# Designing an antibody Fv against a HicA family toxin

An exposed isoleucine on a β-strand marks this site, with a lysine and an arginine close by. It belongs to a type II toxin-antitoxin system HicA family toxin from Acidobacteriota. All structures here come from a model, and every effect on binding is computed from them rather than measured.

Target sequence: MSLTEKQKRLLRTIVAEPAMADAKFGELQRLLTALGAKSIRGESGQMAFALPDGVLLALSWPNSQDAVRGYQLASLSQALRRAGLAEK

Starting antibody Fv: VH: QVQLVQSGAEVKKPGSSVKVSCKASGGSFSDEAISWVRQAPGQGLEWMGGIIPGFGRANYAQKFQGRVTITADESTSTAYMELSSLRSEDTAVYYCARGQLDLSDPDIIRLDAFDIWGQGTTVTVSS VL: QSALTQPASVSASPGQSITISCTGTSSNIGRYNSVSWYQQHPGKAPKLLIFDVSKRASGVSHRFSGSKSGNTASLTISGLQAEDEADYYCASSAGTFQYVFGTGTKVTVL

The two are predicted to dock like this:
């Protein structure tokens, strides 16, 4: 798995300080894909992600240009830790 | 129009395995769960497990853990259920069904309801 | 997961109303608003009637209604008709990618 320097910085911020992370849904989707996640689409802007090692995360975004809200980033931080991706 | 078409009836000996197919047409195969539900003669419905084809990941009811394997092939829009070490009490009708997913909770992917069902596959296990 | 508990059978005359109970636990019915109800005529696959506790599936008669309170869900069939004679199953999400059916109820129209 190969992350850009921007993606590495974003990952570290989400894991360490999710409330301070500033990311659009599209940026997070690309980061999760680069980390090896698969995704499926739900209805009404819902998506679910399967991280490596079996951790599932369901998130809801109205569109890819919206800033992701802090509670969603906190959920993502927890999911990344459960998946063993927090130290990348 | 979404349809699920299952493979034909099977007669099996105890100790063998059976693999039932479920071909989906219409809809978004990769984004929705395919579940397997069995019904022994005169008995109720039992959820065996399911798969989300886009994830390639199955989950199973504890009763069937270790004997059932559920897989999916996105290229043919087909799900499979294989039950091993067959016993006479495995004689049943086996259904595939499309399960709606509830993604509103960020930490839980919930199966909600089965709106489309296959026609059922009768598996008879006889000595 | 243990099956959700339903009465084994319910009978009523045409035109009457019946209610089928479905009792689970705080880890399934009590936790999620995901109760569904299925109708099954002999020799046929189940048919979805109700989802999300109270929403009717497309094409389902308004004579069918669903509700829940605590760990118990209910299906009510009003204006009972001969074609309503069938087996009825409740079901619920039981956690992430887990599902449980009820024990089933045979409805007889007298």
């Amino acid at each position: 798995m190969s992350l850009t320097e921007k993606q590495k910085r974003l990952l570290r911020t989400i894991v360490a300080e999710p409330a301070m992370a500033d990311a659009k849904f599209g940026e997070l989707q690309r980061l999760l894909t680069a980390l090896g996640a698969k995704s499926i689409r739900g209805e009404s802007g819902q998506m679910a992600f399967a991280l490596p090692d079996g951790v599932l995360l369901a998130l809801s975004w109205p569109n890819s240009q919206d800033a992701v809200r802090g509670y969603q980033l906190a959920s993502l931080s927890q999911a990344l830790r459960r998946a063993g991706l927090a130290e990348k | 129009q979404v349809q699920l078409v299952q493979s034909g009836a099977e007669v099996k000996k105890p100790g063998s395995s059976v693999k039932v197919s479920c071909k989906a047409s219409g809809g978004s195969f990769s984004d929705e769960a395919i579940s397997w539900v069995r019904q022994a003669p005169g008995q109720g419905l039992e959820w065996m497990g399911g798969i989300i084809p886009g994830f390639g990941r199955a989950n199973y009811a504890q009763k069937f853990q270790g004997r059932v394997t559920i897989t999916a092939d996105e290229s043919t829009s087909t799900a499979y259920m294989e039950l091993s070490s067959l016993r006479s009490e495995d004689t049943a009708v086996y259904y595939c069904a499309r399960g709606q997913l509830d993604l509103s909770d960020p930490d839980i992917i919930r199966l909600d309801a089965f709106d489309i069902w296959g026609q059922g596959t009768t598996v008879t296990v006889s000595s | 997961q243990s099956a959700l508990t339903q009465p084994a059978s319910v009978s009523a005359s045409p035109g009457q109303s019946i209610t089928i109970s479905c009792t689970g636990t705080s880890s399934n019915i009590g936790r999620y608003n995901s109760v569904s109800w299925y109708q099954q005529h002999p020799g046929k696959a189940p048919k979805l009637l109700i989802f999300d506790v109270s929403k009717r599936a497309s094409g389902v008669s308004h004579r069918f209604s669903g509700s829940k309170s605590g760990n118990t869900a209910s299906l009510t069939i009003s204006g009972l008709q001969a074609e309503d004679e069938a087996d009825y199953y409740c079901a619920s999400s039981a956690g992430t990618f887990q599902y449980v059916f009820g024990t089933g109820t045979k409805v007889t129209v007298l």

The prefixes H: and L: mark the binder's heavy and light chains, and unprefixed residues belong to the target. Numbering runs sequentially along each chain.

At the start, H:Asp31, H:Ile52 and H:Phe55 gather around Ile40, while CDR-H3 reaches across the strands that carry Ala48 and Ala58. Each round mutates the best design so far, called the reference, and is compared with it.

## The CDR-H3 loop

H:S104D replaces a serine that only grazes Gln46. Does it make the Fv a weaker binder? Yes, weaker in the prediction, and the mutation is dropped. The model cannot place the variant reliably. A carboxylate may be costly to shield from water here, but no contacts confirm that.

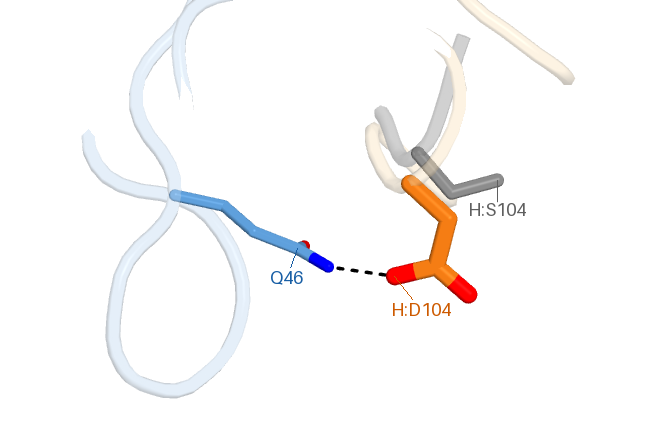
H:S104D beside Gln46, with the old side chain gray, the new one orange and target residues blue, as in all close-ups. In every panel, a dashed line is a polar contact in that particular model; some don't hold up in repeat predictions, and the text doesn't count them.

H:D112Q changes an aspartate that has no lasting contact with the target. Does it sacrifice binding strength? No, predicted strength improves, and this variant becomes the reference. The glutamine also stays clear of the target, so contacts do not explain the gain. Removing a charge may affect the loop indirectly.

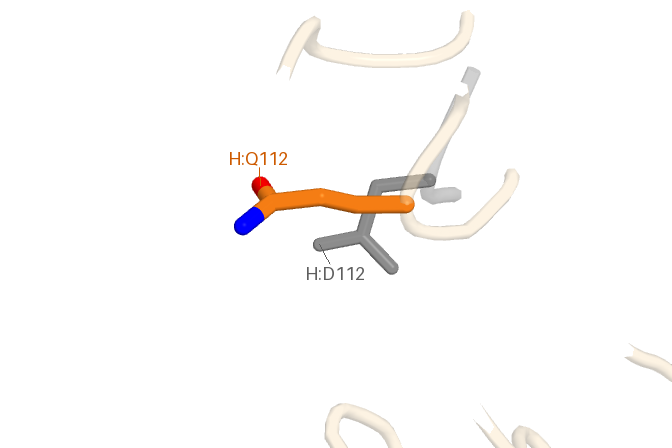
H:D112Q, with no target residue near enough to draw.

## Around Lys38 and Ile40

H:Gly56, in CDR-H2, has no steady partner on the target. After H:G56S, does the Fv bind more or less avidly? Apparently neither: modelled binding is about the same, and the reference stands. The serine brushes Lys38, probably too lightly to matter.

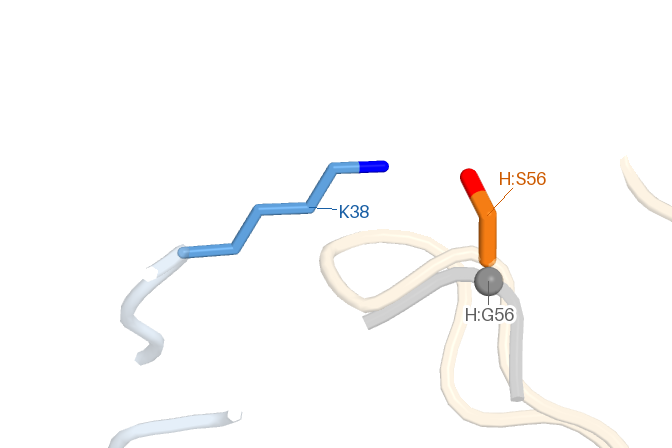
H:G56S near Lys38.

In the same loop, H:Gly54 lightly touches Lys38 and Ile40. Does the H:G54P variant enhance binding? No, it reduces predicted binding and is set aside. No dependable binding mode emerges. Glycine permits backbone angles that proline forbids, so the mutation may distort the turn that presents H:Phe55.

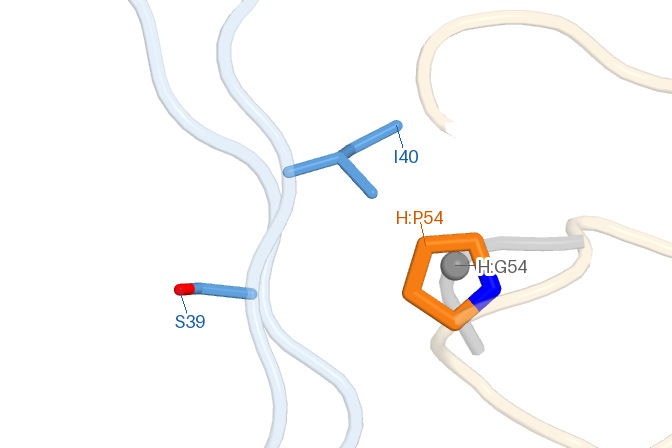
H:G54P with Ser39 and Ile40.

H:Asp31, in CDR-H1, rests against Ile40 and Arg41, forming a hydrogen bond to the arginine's backbone and a salt bridge to its side chain. Does H:D31E make the Fv a weaker binder? Yes, it is predicted to be weaker, so aspartate stays. The variant's placement is uncertain. Glutamate keeps the charge but reaches one carbon farther, which suggests that geometry matters as well as charge.

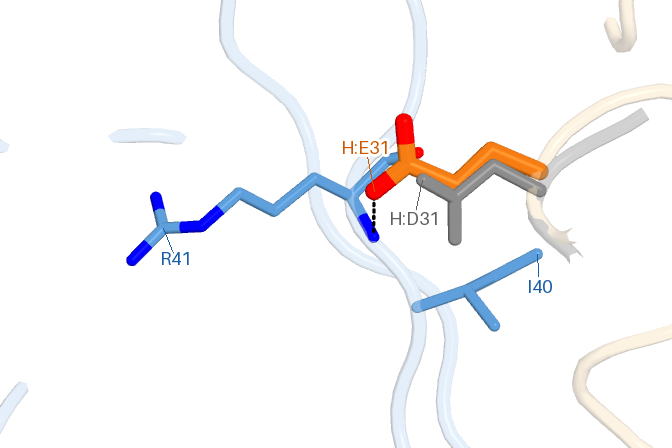
H:D31E next to Ile40 and Arg41.

## The strand face and the Gly54 loop

H:Leu103, in CDR-H3, lies on Gln46, Met47 and Ala48. Does H:L103Q sacrifice binding strength? Yes, much of the predicted strength is lost, and leucine is kept. The model finds no convincing arrangement for the complex. Glutamine is similar in size, but its polar amide probably makes a poor cover for a surface that suits a nonpolar side chain.

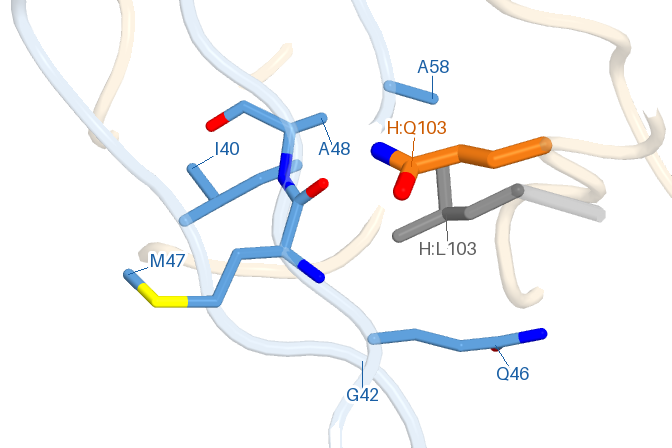
H:L103Q laid onto the earlier design's pose, with Ile40, Gly42, Gln46, Met47, Ala48 and Ala58.

H:Arg57, in CDR-H2, touches Gly54 of the target and hydrogen-bonds to its backbone. After H:R57Y, does the Fv bind more or less avidly? More avidly, the model suggests, and this becomes the reference. The tyrosine gives up that hydrogen bond and leans on Leu56, while H:Pro106 gains contact with Gln72. An aromatic ring against a leucine plausibly offers more than a flexible arginine's exposed polar bond.

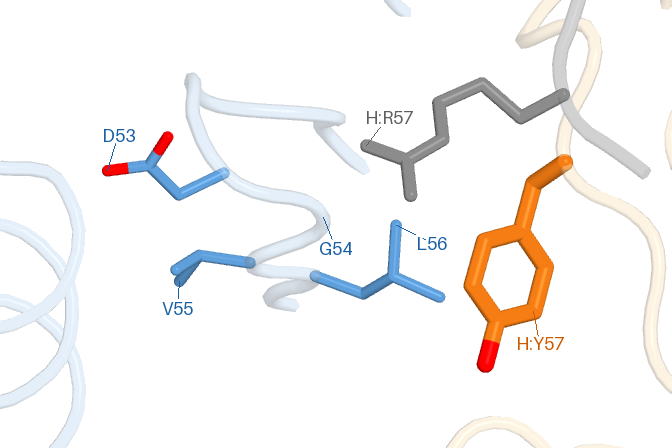
H:R57Y with Asp53, Gly54, Val55 and Leu56.

H:Gly56, now next to a tyrosine, still makes no steady target contact. Does the H:G56S variant enhance binding in this setting? No, it reduces computed binding, and glycine stays. The serine again skims Lys38, and H:Pro106 loses Gln72. That distant change hints at a shift in the fit, though the cause is unclear.

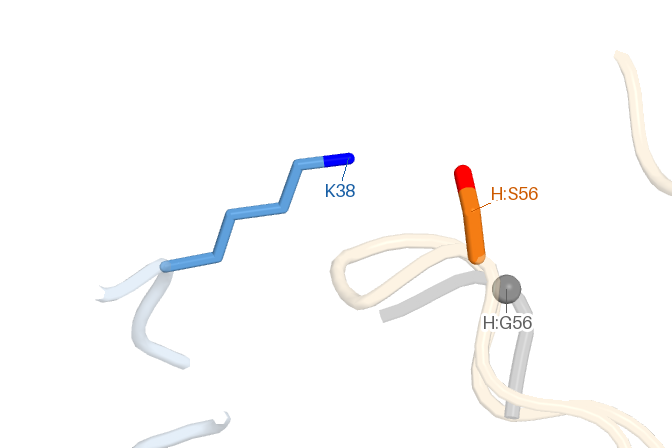
H:G56S and the nearby Lys38.

H:L103H+H:P106E alters both the leucine on Gln46, Met47 and Ala48 and a proline that sits against Tyr71, Gln72 and Ser75, its backbone hydrogen-bonded to that of Ala58. Does the pair make the Fv a weaker binder? Yes, far weaker by prediction, and it is discarded. The variant cannot be positioned with confidence. Histidine brings polarity to the strand face, and glutamate removes proline's backbone restraint. Either could be responsible, or both.

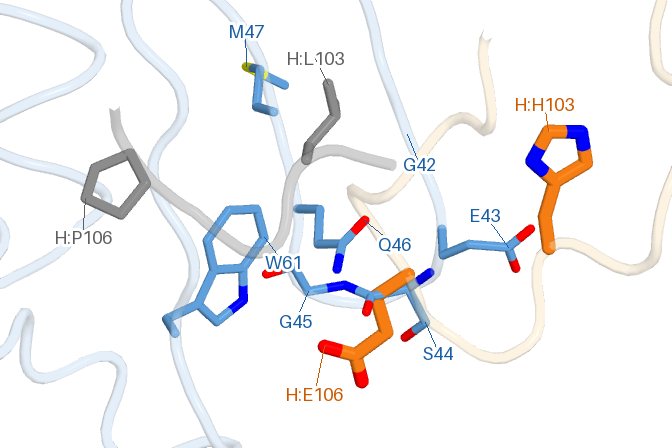
H:L103H+H:P106E laid onto the earlier design's pose, with Gly42 through Met47 and Trp61.

## The patch under CDR-H2 and the light chain's CDR-L3

H:Phe55 spreads over Lys38, Ser39, Ile40, Ala48, Phe49, Ala50 and Leu56. Does H:F55Y sacrifice binding strength? Yes, the expected loss is large, and the reference is unchanged. The model settles on no trustworthy complex. Tyrosine adds only a hydroxyl, so this largely nonpolar patch may have no room or hydrogen-bond partner for it.

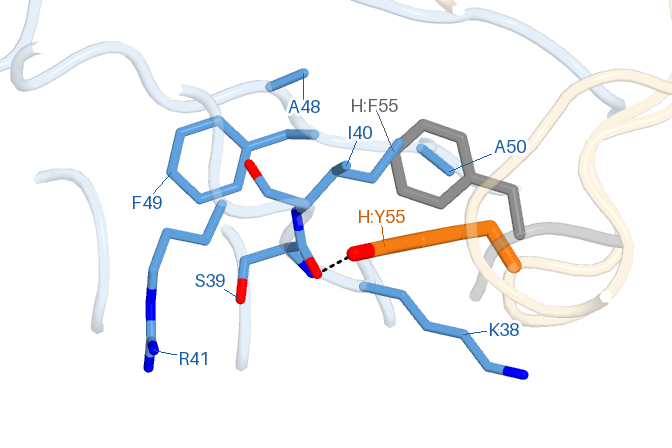
H:F55Y with Lys38 through Arg41 and Ala48 through Ala50.

H:G56S+L:Y99L combines mutations in CDR-H2 and CDR-L3, at residues that both lack steady target contacts. Does the Fv then bind more or less avidly? Less avidly, according to the model, so neither is kept. The serine just reaches Lys38, the leucine stays off the target, and H:Pro106 loses Gln72. This resembles H:G56S alone on the same reference, so the light-chain mutation need not be the cause.

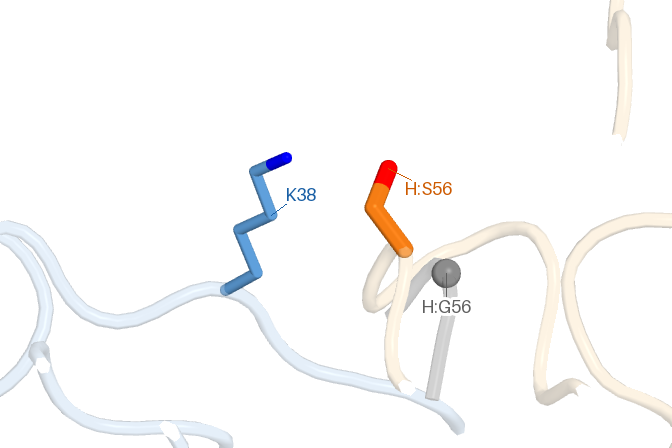
The H:G56S mutation of this pair, near Lys38.

H:L103A trims the leucine that covers Gln46, Met47 and Ala48. Does this variant enhance binding? No, it sharply reduces predicted binding and is rejected. Its position on the target is unresolved. Alanine is nonpolar but short, so together with the glutamine result this suggests a need for both bulk and hydrophobicity.

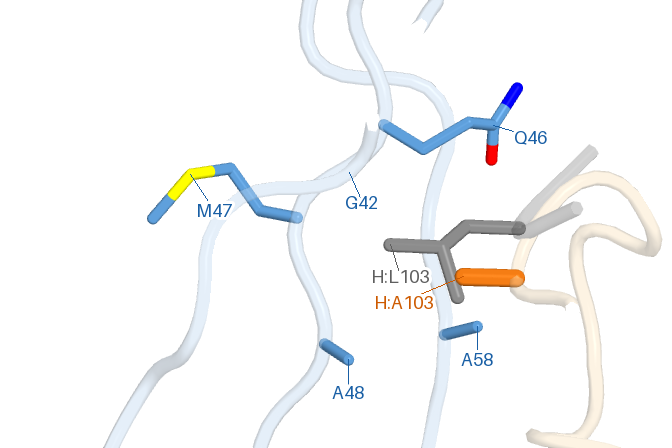
H:L103A with Gly42, Gln46, Met47, Ala48 and Ala58.

H:F55L+L:A94L changes the phenylalanine on the patch around Ile40 and Ala48, along with a CDR-L3 alanine that has no regular target contact. Does the pair make the Fv a weaker binder? No, a stronger one in the prediction, and both mutations enter the reference.

H:Leu55 keeps the phenylalanine's partners except Leu56, and L:Leu94 remains off the target. H:Tyr57 now also meets Gly54 and H:Ile109 meets Ala58, while H:Pro106 lets go of Gln72. A smaller nonpolar side chain may let its neighbors settle closer, but neither mutation is tested alone, so the credit belongs to the pair.

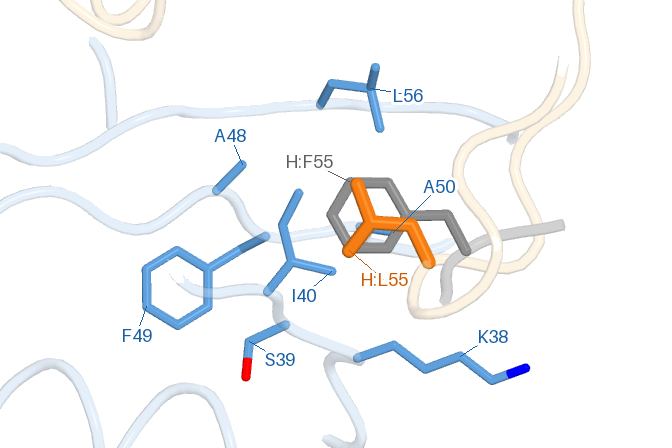
The H:F55L mutation of this pair, with Lys38 through Ile40, Ala48 through Ala50 and Leu56.

## Ile40 and the rim of the interface

H:D31N+H:L55F neutralizes the aspartate that touches Ile40 and bonds to the Arg41 backbone, and returns phenylalanine to the neighboring patch held by leucine. Does it sacrifice binding strength? Yes, heavily in the model, and the reference stands.

H:Phe55 regains Leu56, but H:Asn31 keeps only Ile40 and loses Arg41. H:Ile52 also leaves Ile40, and H:Ile109 leaves Ala58. Phenylalanine was accommodated in earlier references, which makes the lost Arg41 bond a plausible contributor, although this round cannot separate the two mutations.

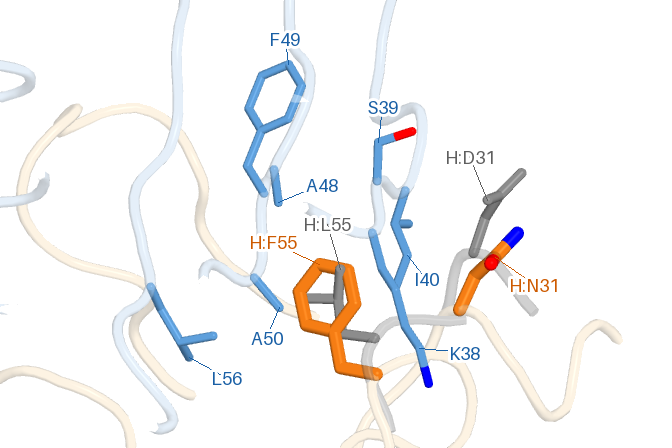
H:D31N+H:L55F, with Lys38 through Ile40, Ala48 through Ala50 and Leu56.

L:Tyr99 has no persistent contact with the target. After L:Y99L alone, does the Fv bind more or less avidly? Neither, it seems: predicted binding looks unchanged, and tyrosine is retained. The leucine does not engage the target either, consistent with a position outside the interface.

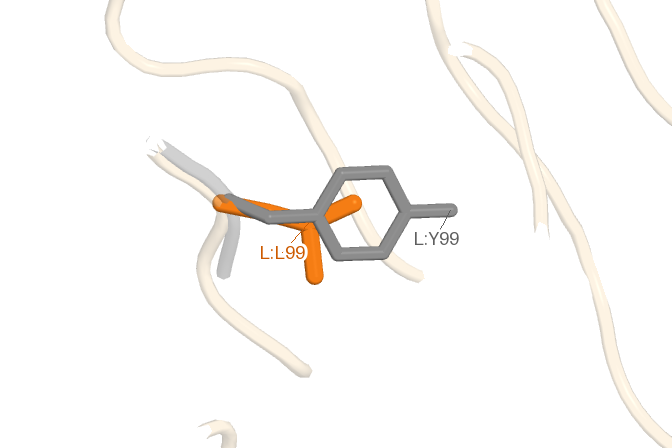
L:Y99L, with no target residue within drawing range.

H:Gly56 now lies between leucine and tyrosine, still without a steady target partner. Does the H:G56S variant enhance binding here? No, computed binding is essentially unaltered, and the reference stays. This time the serine presses against Lys38 and hydrogen-bonds to it. Such an exposed bond may merely replace bonds to water, or its benefit may be offset by losing glycine's flexibility.

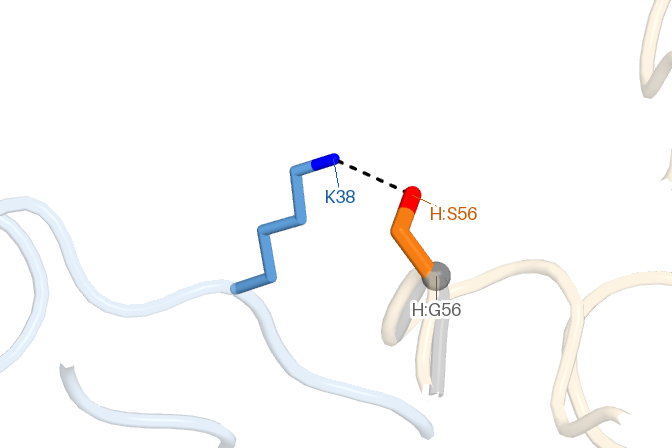
H:G56S alongside Lys38.

H:D31Y puts an aromatic ring in place of the aspartate that contacts Ile40 and Arg41 and bonds to the latter's backbone. Does it make the Fv a weaker binder? Yes, predicted binding weakens, and aspartate remains. The tyrosine touches Ile40 but loses Arg41, and H:Ile52 slips off Ile40. With the glutamate and asparagine variants, this suggests that a short carboxylate fits best.

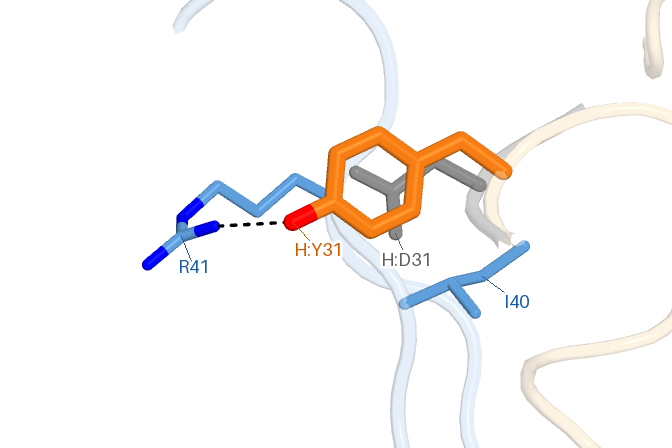
H:D31Y beside Ile40 and Arg41.

## The resulting design

The best design carries H:F55L+H:R57Y+H:D112Q+L:A94L. It is predicted to bind far better than the starting Fv, and its interface is modelled with confidence.

Final antibody Fv: VH: QVQLVQSGAEVKKPGSSVKVSCKASGGSFSDEAISWVRQAPGQGLEWMGGIIPGLGYANYAQKFQGRVTITADESTSTAYMELSSLRSEDTAVYYCARGQLDLSDPDIIRLQAFDIWGQGTTVTVSS VL: QSALTQPASVSASPGQSITISCTGTSSNIGRYNSVSWYQQHPGKAPKLLIFDVSKRASGVSHRFSGSKSGNTASLTISGLQAEDEADYYCASSLGTFQYVFGTGTKVTVL

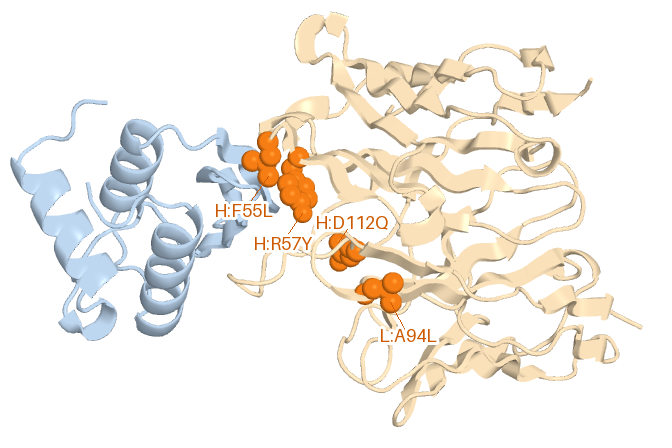
The whole final complex, with the target pale blue, the binder pale orange and side chains that differ from the start as orange spheres.

## What this target wants from a binder

The predictions favor nonpolar side chains of the right size on the target's strands. H:Leu103 covers Gln46, Met47 and Ala48, and H:Leu55 covers the stretches from Lys38 to Ile40 and Ala48 to Ala50, where phenylalanine is also accommodated. H:Ile52 on Ile40 and H:Ile109 on Leu56 and Ala58 extend this surface, though neither is varied. Beside Gly54 and Leu56, the model prefers tyrosine to arginine at H:57.

The main modelled polar anchors grip the target's backbone: H:Asp31 at Arg41 and H:Pro106 at Ala58. H:Asp107 adds a hydrogen bond to Ser75. Away from the target, the predictions favor glutamine at H:112, and leucine at L:94 as part of a pair.

They argue against a polar or small residue at H:103, tyrosine at H:55, proline at H:54, aspartate at H:104, and replacing H:Asp31 even with glutamate. Serine at H:56 brings no predicted gain and sometimes a loss, so reaching for Lys38 appears less useful than preserving the nonpolar fit and the backbone hydrogen bonds.